Interface swaps in a nanobody against a Streptomyces 4'-phosphopantetheinyl transferase family protein

Target sequence, possibly one domain of the protein: MGIDAEESAPLPEGVLDLVALPPERDLVERLGAQSDAVAWDRLLFSCKEAVYKVWFPLAQRMLGFDGARIDIDSRGFFSAWFLVPPPRAAGAPVPRLTGRWLHRDGLILTAIALPLSVSGSPVRATHTRAPSRALLGTEKR

Starting nanobody: EVQLVESGGGLVQAGGSLRLSCVASGIEYGPVYIAWYRQPPGNERDWVATIVWGKTKYADSVKGRFTVSRDNAKNTLYLQMNSLEPEDTATYYCWDWKRKIWGQGTLVTVSS

In silico complex, binder last:
Amino acid sequence: MGIDAEESAPLPEGVLDLVALPPERDLVERLGAQSDAVAWDRLLFSCKEAVYKVWFPLAQRMLGFDGARIDIDSRGFFSAWFLVPPPRAAGAPVPRLTGRWLHRDGLILTAIALPLSVSGSPVRATHTRAPSRALLGTEKR
Amino acid sequence: EVQLVESGGGLVQAGGSLRLSCVASGIEYGPVYIAWYRQPPGNERDWVATIVWGKTKYADSVKGRFTVSRDNAKNTLYLQMNSLEPEDTATYYCWDWKRKIWGQGTLVTVSS
Repeated sequence: MGIDAEESAPLPEGVLDLVALPPERDLVERLGAQSDAVAWDRLLFSCKEAVYKVWFPLAQRMLGFDGARIDIDSRGFFSAWFLVPPPRAAGAPVPRLTGRWLHRDGLILTAIALPLSVSGSPVRATHTRAPSRALLGTEKR
Repeated sequence: EVQLVESGGGLVQAGGSLRLSCVASGIEYGPVYIAWYRQPPGNERDWVATIVWGKTKYADSVKGRFTVSRDNAKNTLYLQMNSLEPEDTATYYCWDWKRKIWGQGTLVTVSS
């Protein structure tokens, strides 16, 4: 699971240029044109932080800001596609993550949870022991 | 608790060089979210440089003259300032903008 929390305030000078891919900079610009109620650049950064917090336990190595592309919708969902070889969970690659975001009382929260893989047999059909690791965010979540 | 401590300021003649340090305590460096700002006497704080995870961006007024680097073993960021001009006179601050921690500042005076 990956969680990040930020104050809803613009990123400091120079930061967006360092964290955003070109399509993500366009995304932030488009979202800002529709609403200024959310610091969309900060939300993009928060999404990337949440992705890293999922990535690191699985891959045990650094992920650059250009290692995943984020897409954000205005309804509280975001997705991330790894642009490097994806991490593996329960022996399978995880090329895409999905998460939720919210903005409330001047705060931005982002969260990603990996779903449990039913093929990873957390149960041996039963729940007599600890669950297996989540495998993939589904592309339709 | 987390603290940032700047050092390395002082008096230098125009054309000279200084290296400022920003030492972090109370954290291990992982992702680095530091910006350097400066406040000229009697003026507002100006952005100087930003480092995020080893990538850097500089204000146009210092580009080519200032360089940010880091030493993870010492939990230290450096601001190397070359070809200093009197207009670079300011108190220099490092700022962790994710944790919202400012250092105390270090004064740089560039004499003509």

The site on this transferase combined a hydrophobic patch (L11, P12, V15, L18, F45, F65) with many acidic residues, including D4, E6, E7, D17 and E49. The nanobody met the patch with V52, W53 and W97, and the acids with Y33 and several lysines. Numbering is sequential along each chain and follows no antibody scheme.

All structures and binding outcomes here were computed, not measured. Each round was built on and compared with the parent, meaning the best design so far.

In round 1, Y33F/T56E made the modelled interaction much weaker. In CDR1, Y33 had rested against target F45 and E49 and hydrogen bonded to E49. Phenylalanine kept the packing but lacked the hydroxyl for that bond. E56 in CDR2 only grazed target L18, as threonine had, although adding an acid near an acidic site may also have cost something.

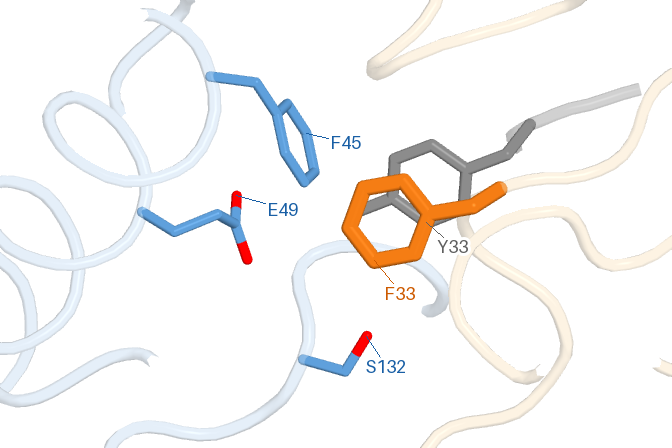
Y33F near target F45, E49 and S132, with the old side chain gray, the new one orange and target residues blue. These views use one predicted model apiece and draw its polar contacts as dashes; the text goes by what most predictions agree on, which may be fewer bonds.

Round 2, Y33K/K100R, was predicted to bind far more weakly. K33 formed a salt bridge with target E49 but no longer packed against it, while R100 in CDR3 kept the bridge to target E7. The nanobody's W53 and K98 also rearranged their contacts. Charge pairing apparently did not make up for the aromatic ring, though Y33K was not tried alone.

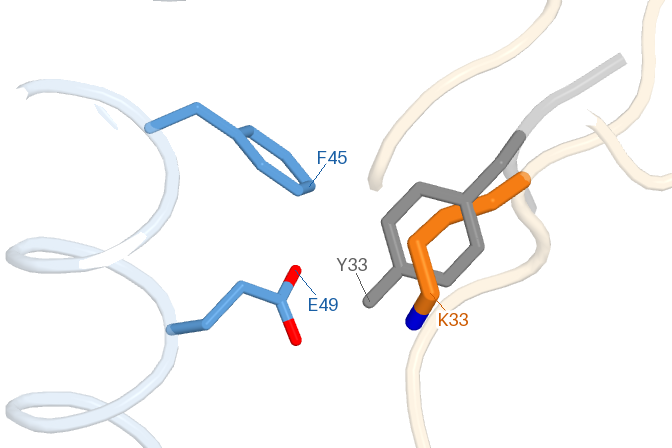
Y33K with target F45 and E49.

With V52M/K57D/W97I in round 3, predicted binding fell sharply. The variant could not be placed reliably, leaving only the old contacts as clues. In CDR3, W97 had covered target L11, P12, V15 and F45, a span isoleucine would struggle to match. K57D put an acid where lysine had paired with target D17, and methionine may have crowded the space V52 filled.

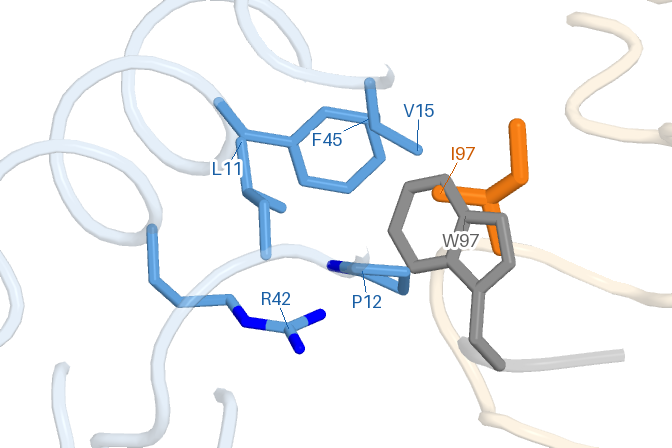
W97I with target L11, P12, V15, R42 and F45.

Round 4 tried T50Q/V52G/K55S, all in CDR2, and was predicted to be strongly deleterious. No dependable pose emerged. In the parent, T50 hydrogen bonded to the target's E13 backbone, V52 sat against target V15, L18 and F65, and K55 paired with target D66. Glycine would remove that hydrophobic packing, serine the charge, and the longer glutamine might not fit.

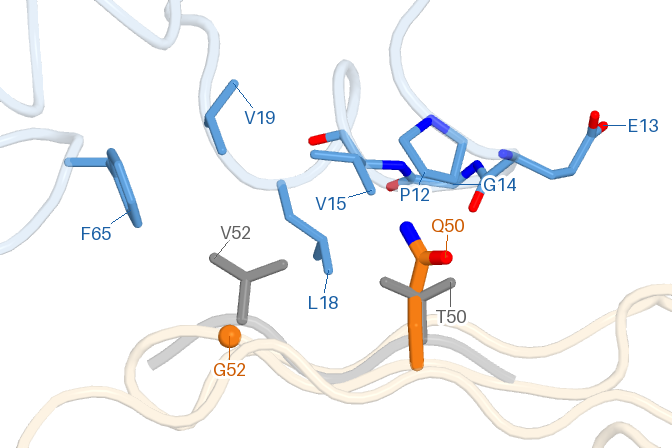
T50Q and V52G laid onto the parent's pose, near target E13, V15, L18 and F65.

Y33S/W95L, in round 5, was expected to reduce affinity greatly. Neither smaller side chain held a steady contact, so position 33 let go of target F45 and E49, and position 95 in CDR3 lost target P12. Aromatic rings pack well on both phenylalanine and proline. New contacts from the nanobody's W53 and K98 to target E49 evidently did not compensate.

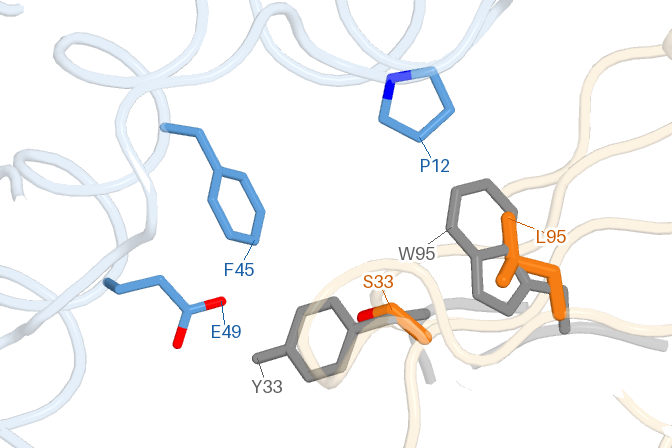
Y33S and W95L with target P12, F45 and E49.

The modelled interaction got far weaker with K57H/K98L in round 6, and the binding orientation became uncertain. K57 had formed a salt bridge with target D17, and K98 in CDR3 with target D4 and E6. Histidine is mostly uncharged at neutral pH and leucine is nonpolar, so lost charge pairing is a likely explanation.

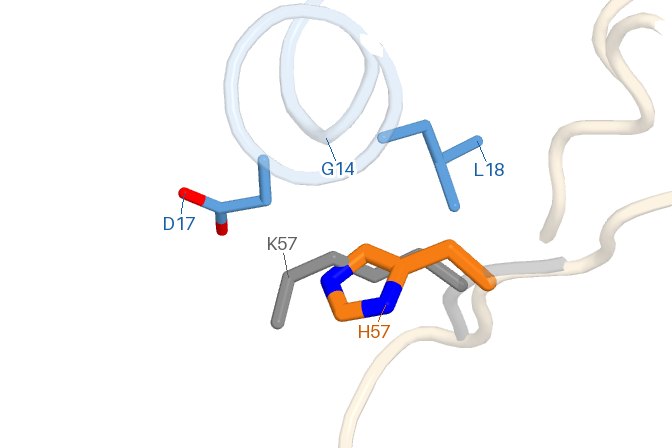
K57H with target G14, D17 and L18.

Round 7 combined Y33F/V52P/K98R, and predicted binding was much weaker. There was no trustworthy pose to inspect. F33 could not supply tyrosine's hydrogen bond to target E49, proline may have distorted the CDR2 backbone, and arginine would offer its charge to target D4 and E6 with a different reach and shape. Any of these could have contributed.

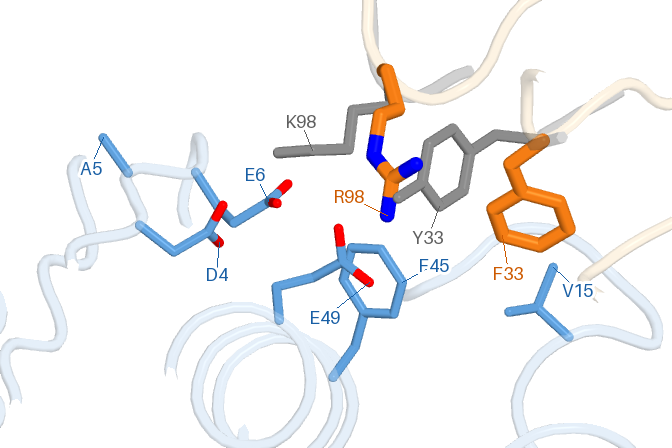
K98R and Y33F laid onto the parent's pose, near target D4, E6, F45 and E49.

Round 8, T56I/K100N, was predicted to bind more tightly and became the parent. N100 replaced the salt bridge to target E7 with a hydrogen bond and kept the packing, while I56 only brushed target L18 and K140. These contacts do not clearly explain the gain. The pose also shifted. In this parent, E28 and G30 of CDR1 engaged target R129 and R133 respectively, and the nanobody's K55 lay against target L18.

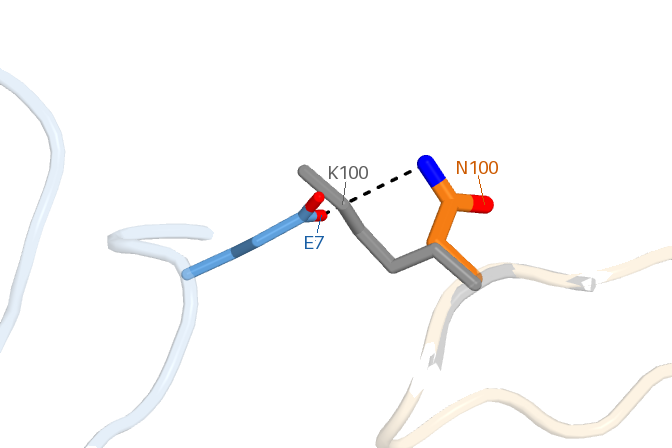
K100N at target E7, with the old nanobody laid onto the new pose.

In round 9, Y29H/P31S/V52A weakened the modelled interaction. A52 still reached target F65 but lost V15 and L18, and the pose moved. The two CDR1 positions had made only glancing contacts near the end of the target sequence, so an underfilled hydrophobic patch seems the likeliest cause, although removing a proline could also loosen the loop.

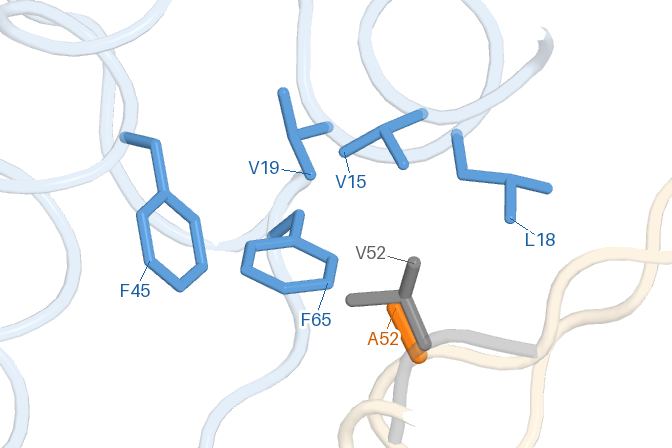
V52A with target V15, L18, V19, F45 and F65.

Y29W/W53V/W97D followed in round 10 and was predicted to be highly deleterious. The complex had no reliable arrangement. The parent's W53 had packed against target E49, Y52 and F65, and its W97 against target P12, V15 and F45. Removing both rings probably sacrificed much buried surface, and aspartate is a poor partner for a nonpolar patch.

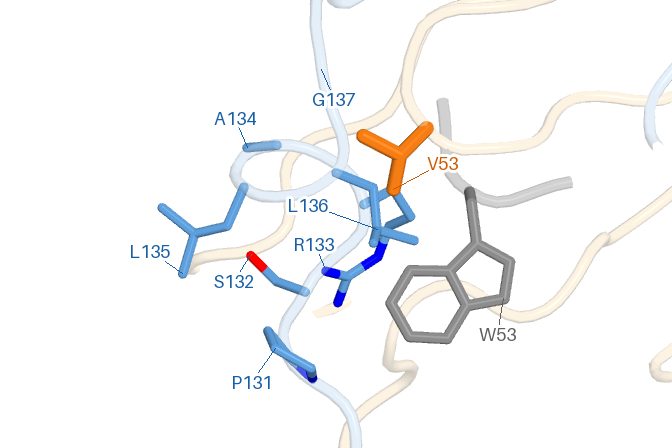
W53V laid onto the parent's pose, with target residues P131 through G137.

Round 11 introduced E28N/Y33T/I56V, which was expected to reduce affinity. N28 lost the salt bridge to target R129, and in a shifted pose T33 touched target A134 instead of F45 and E49. The nanobody's K98 also left target F45 and came close to the like charge of target K53. Position 56 stayed marginal, so the CDR1 swaps look more responsible.

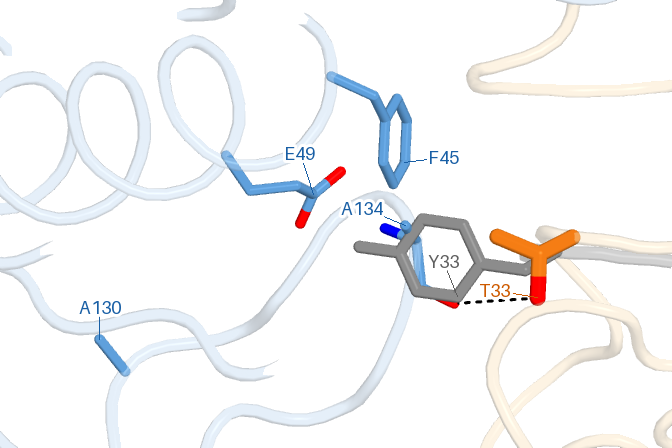
Y33T with target F45, E49, A130 and A134.

Y29S/T50V in round 12 was predicted to be about neutral, and the parent was kept. Valine resembles threonine in shape but has no hydroxyl. V50 gave up the hydrogen bond to the target's E13 backbone and packed on target G14 and V15 as the pose adjusted, perhaps an even trade. S29 lost only faint contacts.

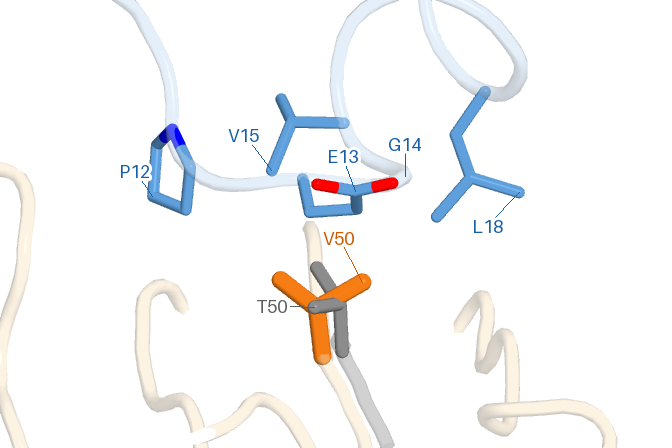
T50V with target P12, E13, G14, V15 and L18.

Predicted binding was weaker for Y29S/P31E/K57R in round 13. R57 still lay against target G14, D17 and L18 but made no salt bridge to D17, so keeping the charge did not preserve the pairing. The nanobody's K98 lost target F45 as well. E31 gained packing on target S132 and R133 and a hydrogen bond to the R133 backbone, apparently too little to offset the losses.

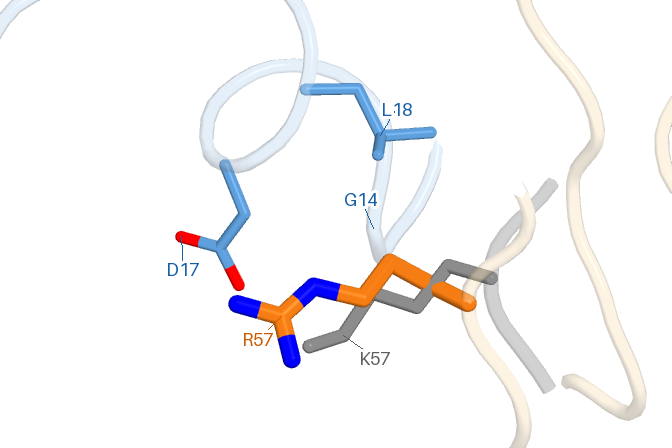
K57R with target G14, D17 and L18.

Round 14, Y29L/V52H, made the modelled interaction far weaker and left the pose unresolved. Y29 had been peripheral and was replaced without net cost in round 12, which points toward position 52. Histidine is larger and more polar than valine, and probably fitted poorly among target V15, L18 and F65.

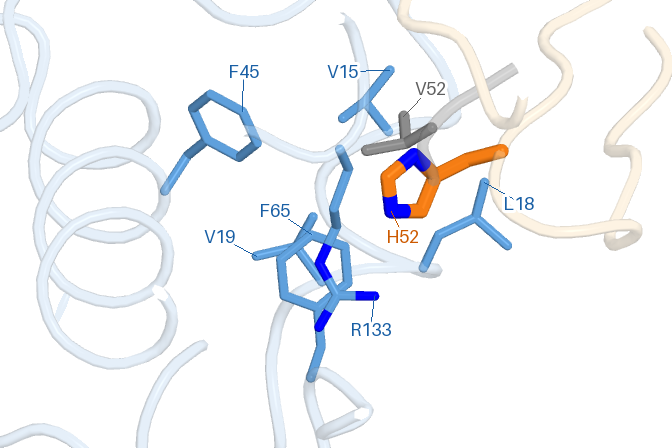
V52H with target V15, L18, V19, F45, F65 and R133.

In round 15, E28T/Y33W/K57P was predicted to bind much more weakly. The salt bridges to target R129 and D17 both disappeared, and the pose shifted. W33 met target A134 rather than F45 and E49, suggesting that a larger ring cannot simply take tyrosine's place. With losses at all three positions, their shares could not be separated.

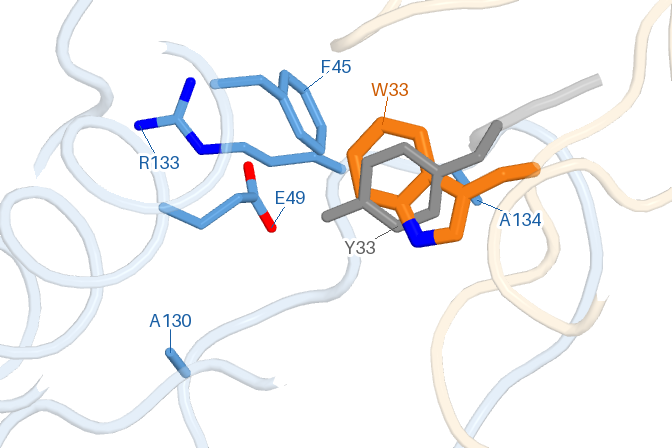
Y33W with target F45, E49, A130, R133 and A134.

V32W/W95I, tried in round 16, was expected to lower affinity. V32 in CDR1 had only skimmed target S132, and tryptophan found no stable contact despite its size. I95 lost target P12, as leucine had in round 5, consistent with a broad ring being needed to reach it. Either swap could have caused the accompanying shift in pose.

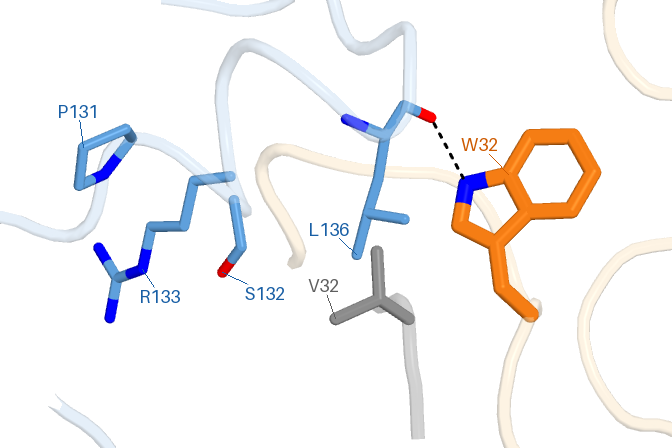
V32W with target P131, S132, R133 and L136.

Round 17 paired Y33F/K55I, and predicted binding dropped steeply. F33 kept target F45 but lost E49 altogether. I55 added packing on target F65, while elsewhere the nanobody's K57 stopped packing on target D17 and its K98 left target F45. The missing tyrosine hydroxyl, shared with rounds 1 and 7, was again a plausible cause.

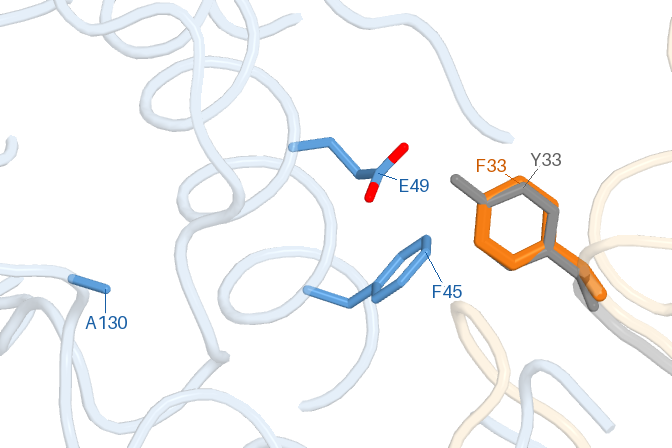
Y33F with target F45, E49 and A130.

With G30N/W53R/K55R in round 18, the modelled interaction got stronger, and all three swaps were kept. Where tryptophan had only packed, R53 formed a salt bridge with target E49 and a hydrogen bond to the target's L63 backbone, while still touching F65. R55 added a hydrogen bond to the target's L18 backbone. The pose shifted, and N30 lost glycine's backbone bond to target R133. Arginine can pack with its stem and bond with its tip, which probably suited this mixed acidic and nonpolar surface.

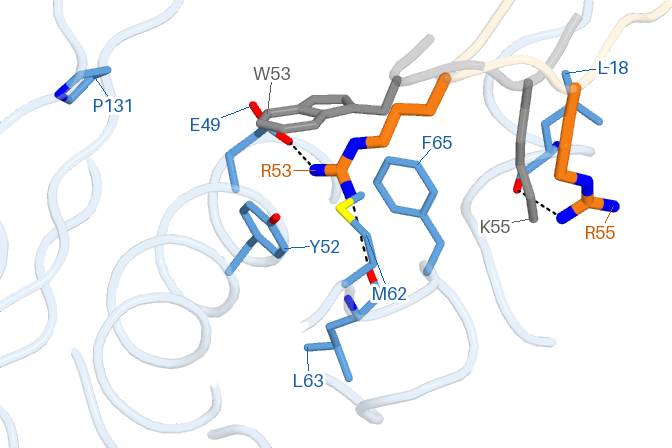
W53R and K55R near target L18, E49, Y52, M62, L63 and F65.

The best design overall carried G30N/W53R/K55R/T56I/K100N. It was predicted to bind far more tightly than the starting nanobody, with a confidently modelled interface.

Final sequence: EVQLVESGGGLVQAGGSLRLSCVASGIEYNPVYIAWYRQPPGNERDWVATIVRGRIKYADSVKGRFTVSRDNAKNTLYLQMNSLEPEDTATYYCWDWKRNIWGQGTLVTVSS

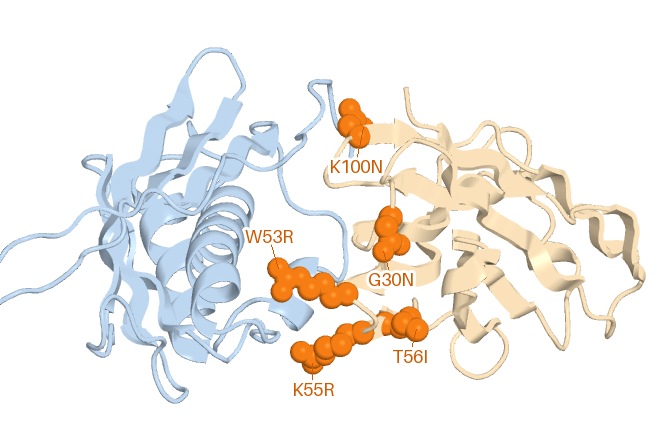
The final complex, with the target pale blue, the nanobody pale orange and side chains that differ from the start as orange spheres.

Taken together, the predictions favor a binder that covers the hydrophobic patch and offers well-placed polar partners to the surrounding acids. Since swaps always came in groups, preferences at single positions are inferences. For packing, they favor tyrosine at nanobody position 33, with its ring on target F45 and its hydroxyl on E49, valine at 52 against target V15, L18 and F65, and tryptophans at 95 and 97 around target P12.

For polar contacts, they favor lysine at nanobody position 57 for target D17, lysine at 98 for target D4 and E6, and arginines at 53 and 55 for target E49 and the L63 and L18 backbone. A neutral asparagine at 100 sufficed for target E7, position 50 accepted threonine or valine, and positions 29 and 56 made little direct contact. The predictions argue against replacing Y33 even with another aromatic, shrinking or enlarging V52, trimming the CDR3 tryptophans, or giving up the salt bridges of K57 and K98.